Biochemist: The target is the acyl-coenzyme A thioesterase THEM4 from Bacillota, possibly just one domain of it: MEIEDSEMCFACGKDNPIGLKLDFELNDDVVETTFTPRNVHQGFTGIVHGGLLSTLLDEAMANLLYLQDLKAVTAKMEVKFRQPVSIGEDLTITGWIEREKKRTINTVAKILNQDQQKVAEAEAVFIKQNE

The starting design is a 70-residue minibinder: MSEAETRRRMAAALPRAVANYGESRRRGERIVTIDIDLTPDEPLPPVPLYRRLFRAFLAALFAFLEREFQ

Where does it sit?

Structural biologist: Its strand and the following loop pair with the target backbone from A75 to F81. Its second helix lies across the target surface from H49 to A62. All structures here are predicted, and each effect reflects a computed assessment of the interface rather than a measurement.

Biochemist: The first step is D35→R/E66→Y. What happens?

Structural biologist: Binder D35 grazes target M77 and E78, while E66 rests on target H49. Computed binding is about unchanged, so the starting design stays. R35 forms a salt bridge with target E78 and Y66 reaches target G43 and F44, without evident benefit.

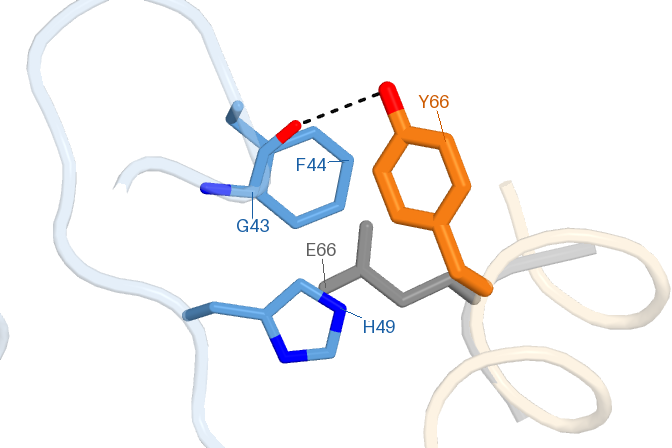
E66→Y near target G43, F44 and H49, with the old side chain gray, the new one orange and target residues blue. The close-ups each come from a single predicted structure, whose polar contacts are dashed; the discussion ignores those that don't recur across predictions.

Biochemist: And E66→D alone?

Structural biologist: This shortens the acid lying against target H49. The prediction is level, and the edit is left behind. D66 still touches H49 and hydrogen-bonds to it, suggesting that length matters little here.

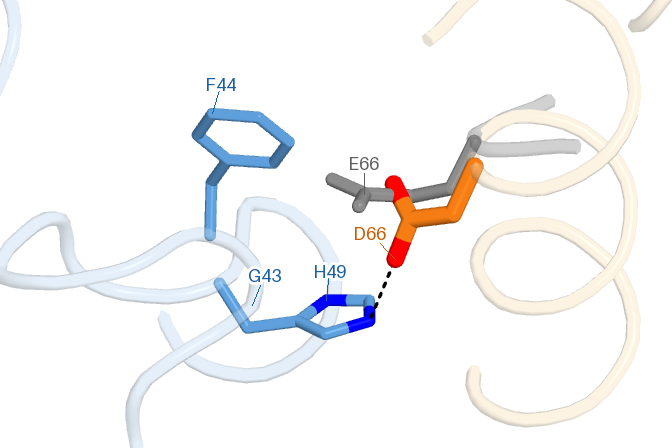
E66→D beside target G43, F44 and H49.

Biochemist: What about M10→F/L14→Q/E42→D?

Structural biologist: M10 has no steady partner, L14 touches target M1, and E42 pairs with target R103. The modelled interface deteriorates sharply. The binder cannot be placed reliably, so contacts cannot tell us which edit is responsible.

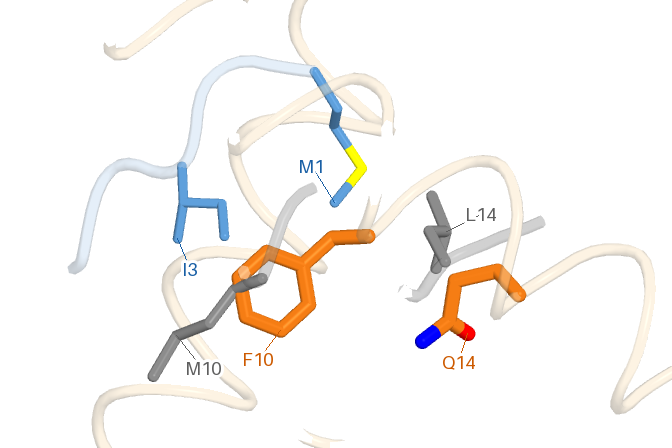
L14→Q and M10→F laid onto the earlier pose, with target M1 and I3.

Biochemist: How does T39→W/A56→F/F62→N fare?

Structural biologist: T39 makes a backbone bond to target A75, A56 skims the target's N-terminal segment, and F62 nestles against target H49, G50, G51, S54 and F81. This comes out far behind in the prediction, with no dependable pose. Losing the well-packed ring is a plausible cause, though it isn't isolated.

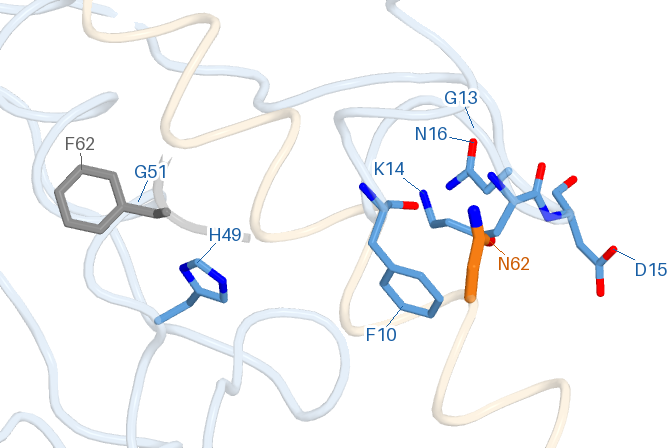
F62→N laid onto the earlier pose, with target residues including F10, H49 and G51.

Biochemist: What does P15→R do?

Structural biologist: P15, in the binder's first helix, has no stable target contact. Computed binding goes up, making this the best design so far. R15 hydrogen-bonds to the backbone of target I3 and forms a salt bridge with target D5, while its helix gains packing against target M8 and F10. Removing proline may also steady that helix.

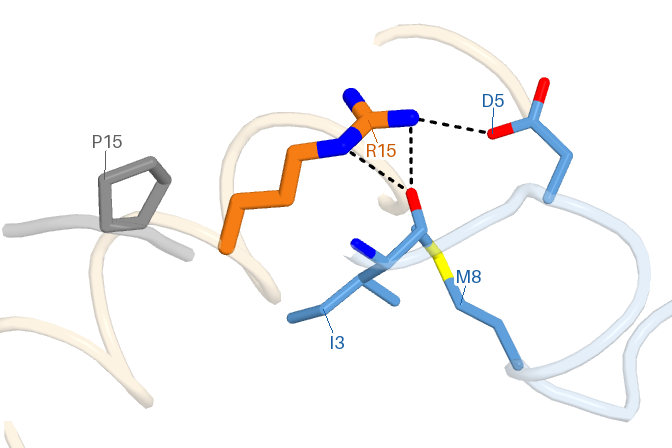
P15→R with target I3, D5 and M8.

Biochemist: And L38→V/P46→D/A59→G on that background?

Structural biologist: L38 packs against target A75 and bonds to its backbone, P46 brushes target Q129, and A59 touches target P17. The variant is inferior by the score and is dropped. The pose moves, V38 keeps only the backbone bond, and D46 and G59 lack steady partners. Lost packing or a helix loosened by glycine could contribute.

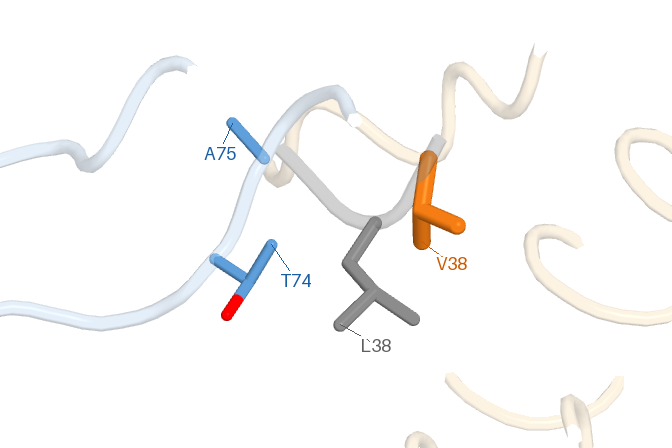
L38→V beside target T74 and A75.

Biochemist: What happens with V18→Y?

Structural biologist: V18 sits against target M1 and I3. Computed binding goes down steeply. Y18 finds no lasting contact, the binder shifts, and its first helix leaves target M8 and F10. The ring is probably too bulky for that spot.

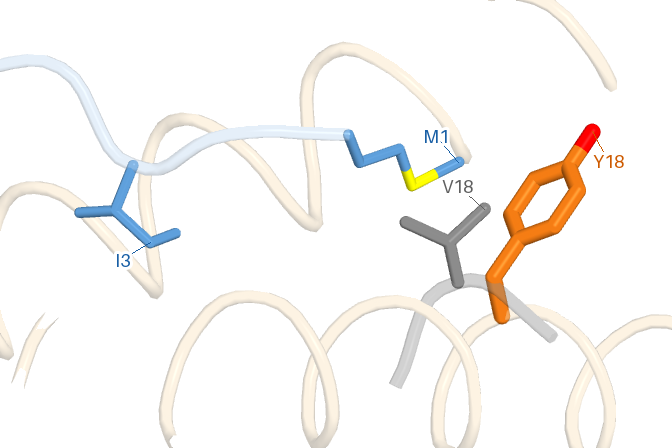
V18→Y with target M1 and I3.

Biochemist: The next step is T33→S/F64→E/E66→A.

Structural biologist: T33 touches target E78 and K80, F64 lies on target M1 and I3, and E66 hydrogen-bonds to target H49. The modelled interface improves, and all three edits carry forward. In a shifted pose, S33 keeps K80, E64 has no steady partner and A66 only skims H49. The first helix's packing on target M8 and F10 goes too, so the contacts don't explain the gain.

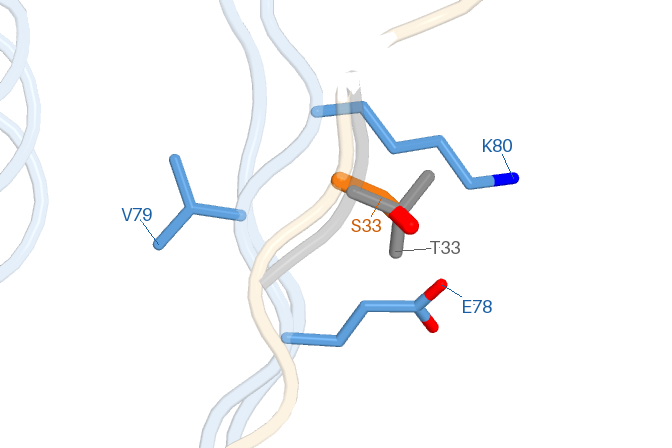
T33→S beside target E78, V79 and K80.

Biochemist: What about R51→Y/R52→T/A60→S?

Structural biologist: Binder R51 forms salt bridges with target D58 and E59, R52 now has no firm contact, and A60 grazes target I3. This is far inferior by the score. Y51 hardly reaches the acids, and T52 and S60 engage nothing. Losing the charge pairing seems the likeliest reason, although three edits came together.

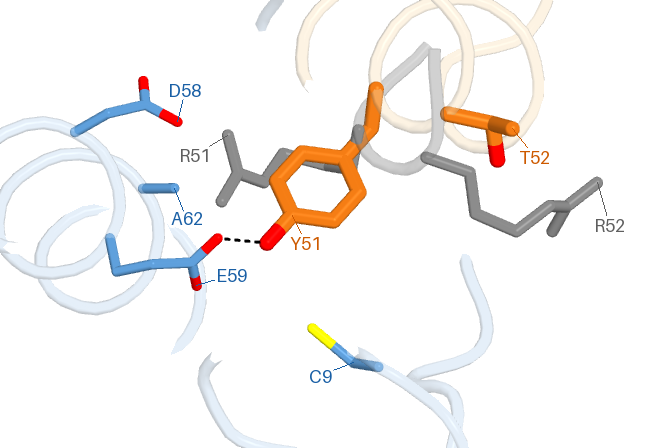
R51→Y and R52→T with target C9, D58, E59 and A62.

Biochemist: And R15→Y/F54→Y?

Structural biologist: R15 has lost its partners in the current pose, while binder F54 packs against target D58, T74 and M77. The pair comes out behind in the prediction. Y15 brushes target M1, and Y54 hydrogen-bonds to D58 but loses M77. The binder's loop also sheds some packing. The added hydroxyl at 54 may suit this partly nonpolar patch poorly, but neither edit appears alone.

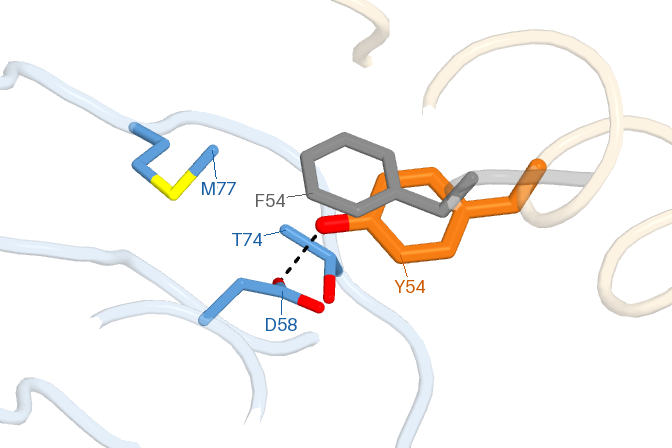
F54→Y with target D58, T74 and M77.

Biochemist: How about R7→A/I34→S/E64→K?

Structural biologist: R7 bonds to the backbone of target I3, I34 pairs with target V79, and E64 is unengaged. Computed binding goes down heavily, and no reliable pose emerges. Serine favors a strand less than isoleucine and offers less nonpolar surface, which might matter, as might either other edit.

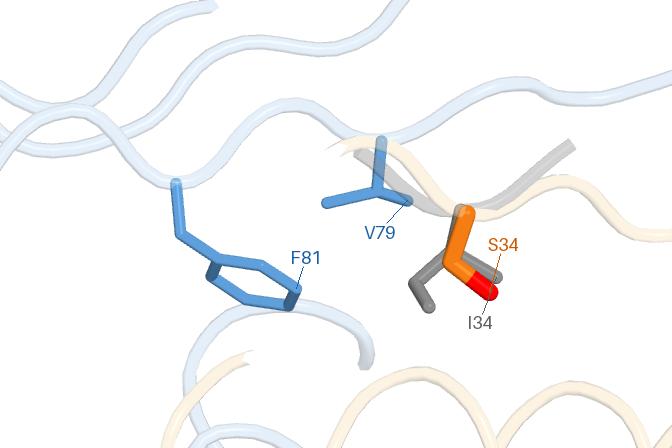
I34→S near target V79 and F81.

Biochemist: What does L58→S do?

Structural biologist: Binder L58, in the second helix, rests against target D58. The modelled interface deteriorates greatly. S58 scarcely reaches target T55 and D58, and binder F62 loses target G50, S54 and F81. A nonpolar side chain here probably helps seat the helix and that ring.

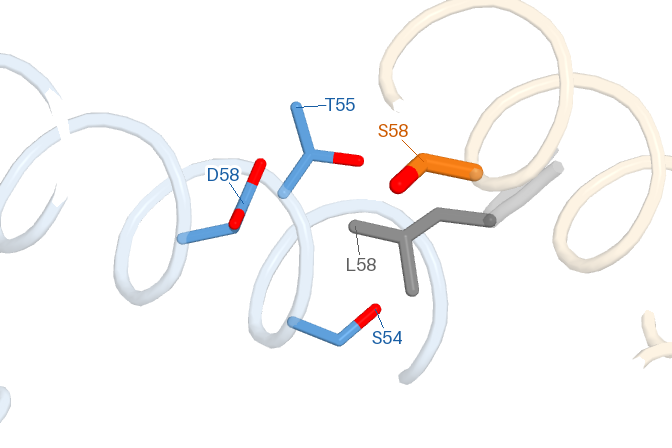
L58→S with target S54, T55 and D58.

Biochemist: And D37→G/E68→R?

Structural biologist: D37, in the loop, touches target K76, and E68 has no steady partner. This comes out ahead in the prediction and becomes the best design so far. G37 only grazes target A75 and R68 stays free, but the binder strand slips by two residues. R30 replaces V32 opposite target F81, and V32 replaces I34 opposite target V79. Glycine's flexibility may permit that register, though the edits aren't separated.

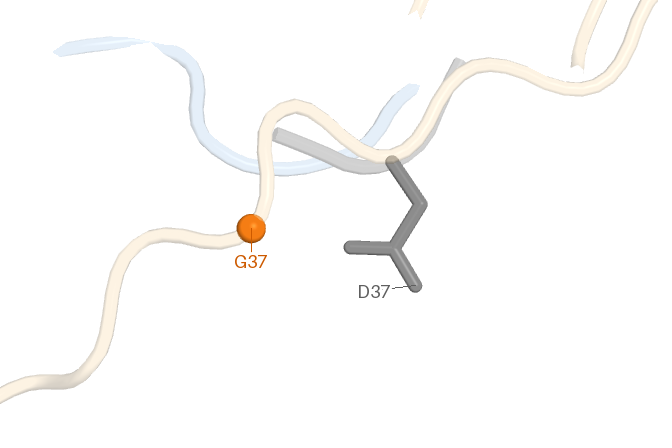
D37→G, with the old binder laid onto the new pose.

Biochemist: What about S33→Y?

Structural biologist: S33 now hydrogen-bonds to target E78. The score is much the same, so serine stays. Y33 packs against E78 instead, and binder D41 gains a salt bridge to target R103, perhaps an even trade.

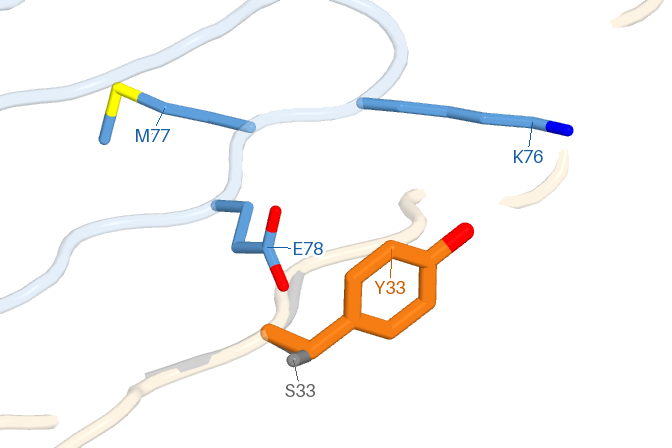
S33→Y beside target K76, M77 and E78.

Biochemist: The next step is D35→S/F62→W/A63→I.

Structural biologist: D35 has a salt bridge to target K76, F62 covers target G50, G51, S54 and F81, and A63 is unengaged. Computed binding goes down. S35 loses the bridge, W62 exchanges S54 for target H49, and I63 finds no partner. Either the lost charge or the larger ring could account for it.

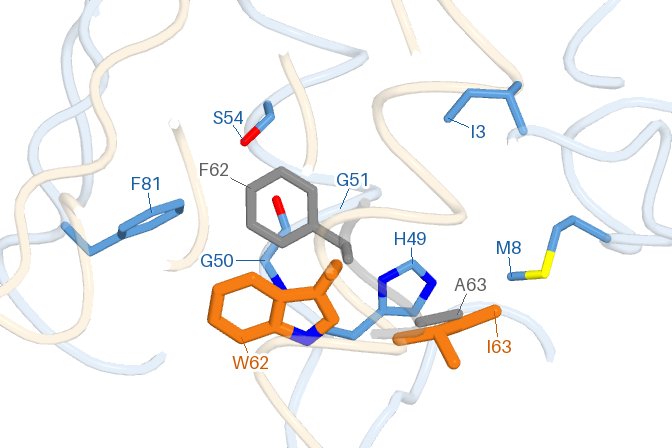
F62→W and A63→I with target residues including H49, G50, G51, S54 and F81.

Biochemist: How does A12→P/S24→A/R30→F fare?

Structural biologist: A12 and S24 have no steady target contact, while R30 packs against target F81 and pairs with its backbone. The modelled interface holds about level, and nothing is adopted. P12 and A24 remain free, and F30 keeps both interactions, plausibly because a backbone bond needs no particular side chain.

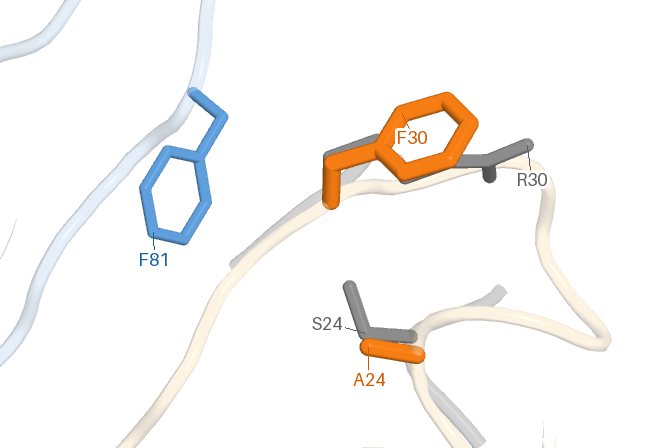
R30→F and S24→A with target F81.

Biochemist: And L58→V?

Structural biologist: In this pose L58 touches target M77. The prediction is roughly a tie, so leucine remains. V58 packs against target G51 instead. Taken with the earlier serine, this suggests that nonpolar character matters more than exact shape.

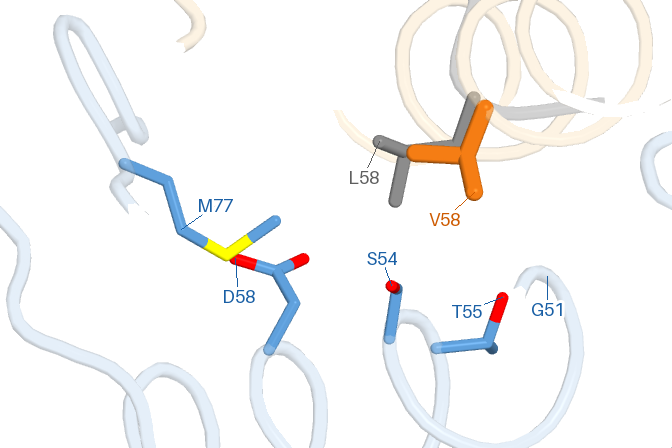
L58→V among target G51, S54, T55, D58 and M77.

Biochemist: What happens with D41→I/Y50→A?

Structural biologist: D41 lacks a steady partner, while binder Y50 lies on target V73 and T74 and bonds to the T74 backbone. Computed binding hardly moves, and neither edit is kept. I41 stays free and A50 retains only V73. The ring may be dispensable, or new packing of binder L14 against target M1 and I3 may compensate.

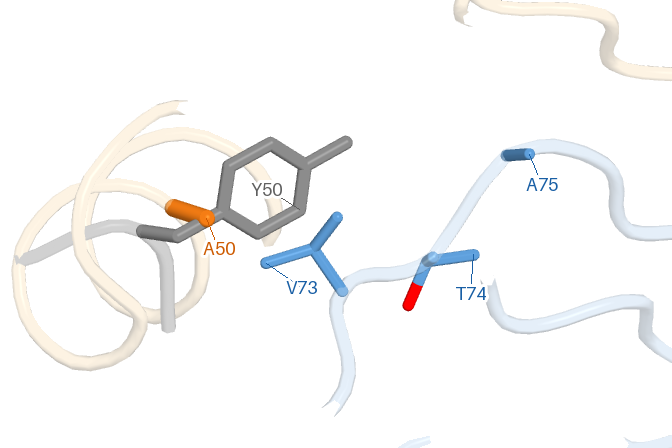
Y50→A with target V73, T74 and A75.

Biochemist: And T6→V/S33→T?

Structural biologist: T6 makes no stable contact, and S33 has its hydrogen bond to target E78. The variant is about equal by the score and isn't retained. V6 is unengaged and T33 just brushes target M77 and E78, so that bond appears to contribute little.

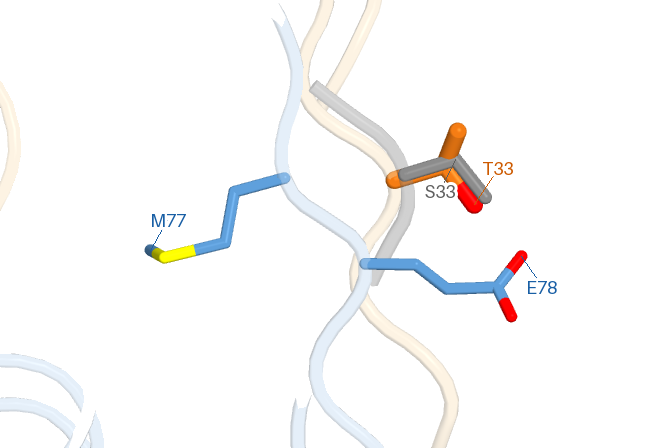
S33→T beside target M77 and E78.

Biochemist: Which design is best overall?

Structural biologist: The one carrying P15→R/T33→S/D37→G/F64→E/E66→A/E68→R. It comes out far ahead of the start in the prediction, with a confidently modelled interface: MSEAETRRRMAAALRRAVANYGESRRRGERIVSIDIGLTPDEPLPPVPLYRRLFRAFLAALFAELARRFQ

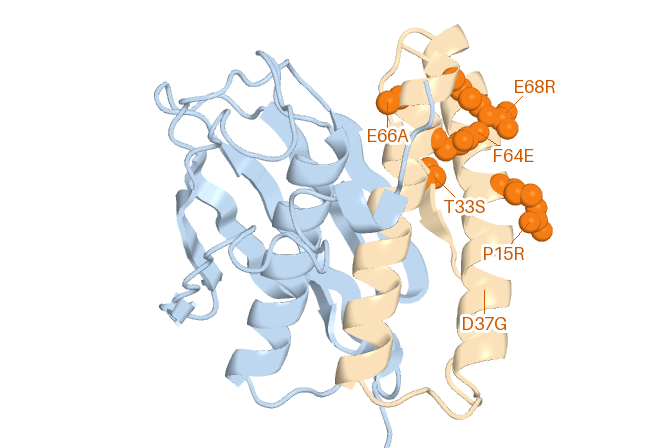
The final complex, with the target pale blue, the binder pale orange and side chains that differ from the start as orange spheres.

Biochemist: So what does this target want from a binder?

Structural biologist: The predictions favor a strand paired along the target's exposed backbone, with binder R30, V32, I34 and I36 opposite target F81, V79, M77 and A75. The best design has an acid at binder 35 facing target K76, and glycine at 37 in the adjoining loop.

On the binder's second helix, they favor arginine at 51 facing target E59, which binder R55 also engages. They also favor phenylalanine at 54 against target T74 and M77, leucine or valine at 58, and phenylalanine at 62, where target G50 and G51 leave room for a flat ring. Apart from 58, these preferences rest on combined edits or on contacts alone.

Binder positions 30, 33, 50 and 66 appear tolerant. The clearest things to avoid are serine at 58 and a bulky ring at 18. More tentatively, avoid removing the charge at 51, altering the rings at 54 and 62, or putting a small polar residue at 34.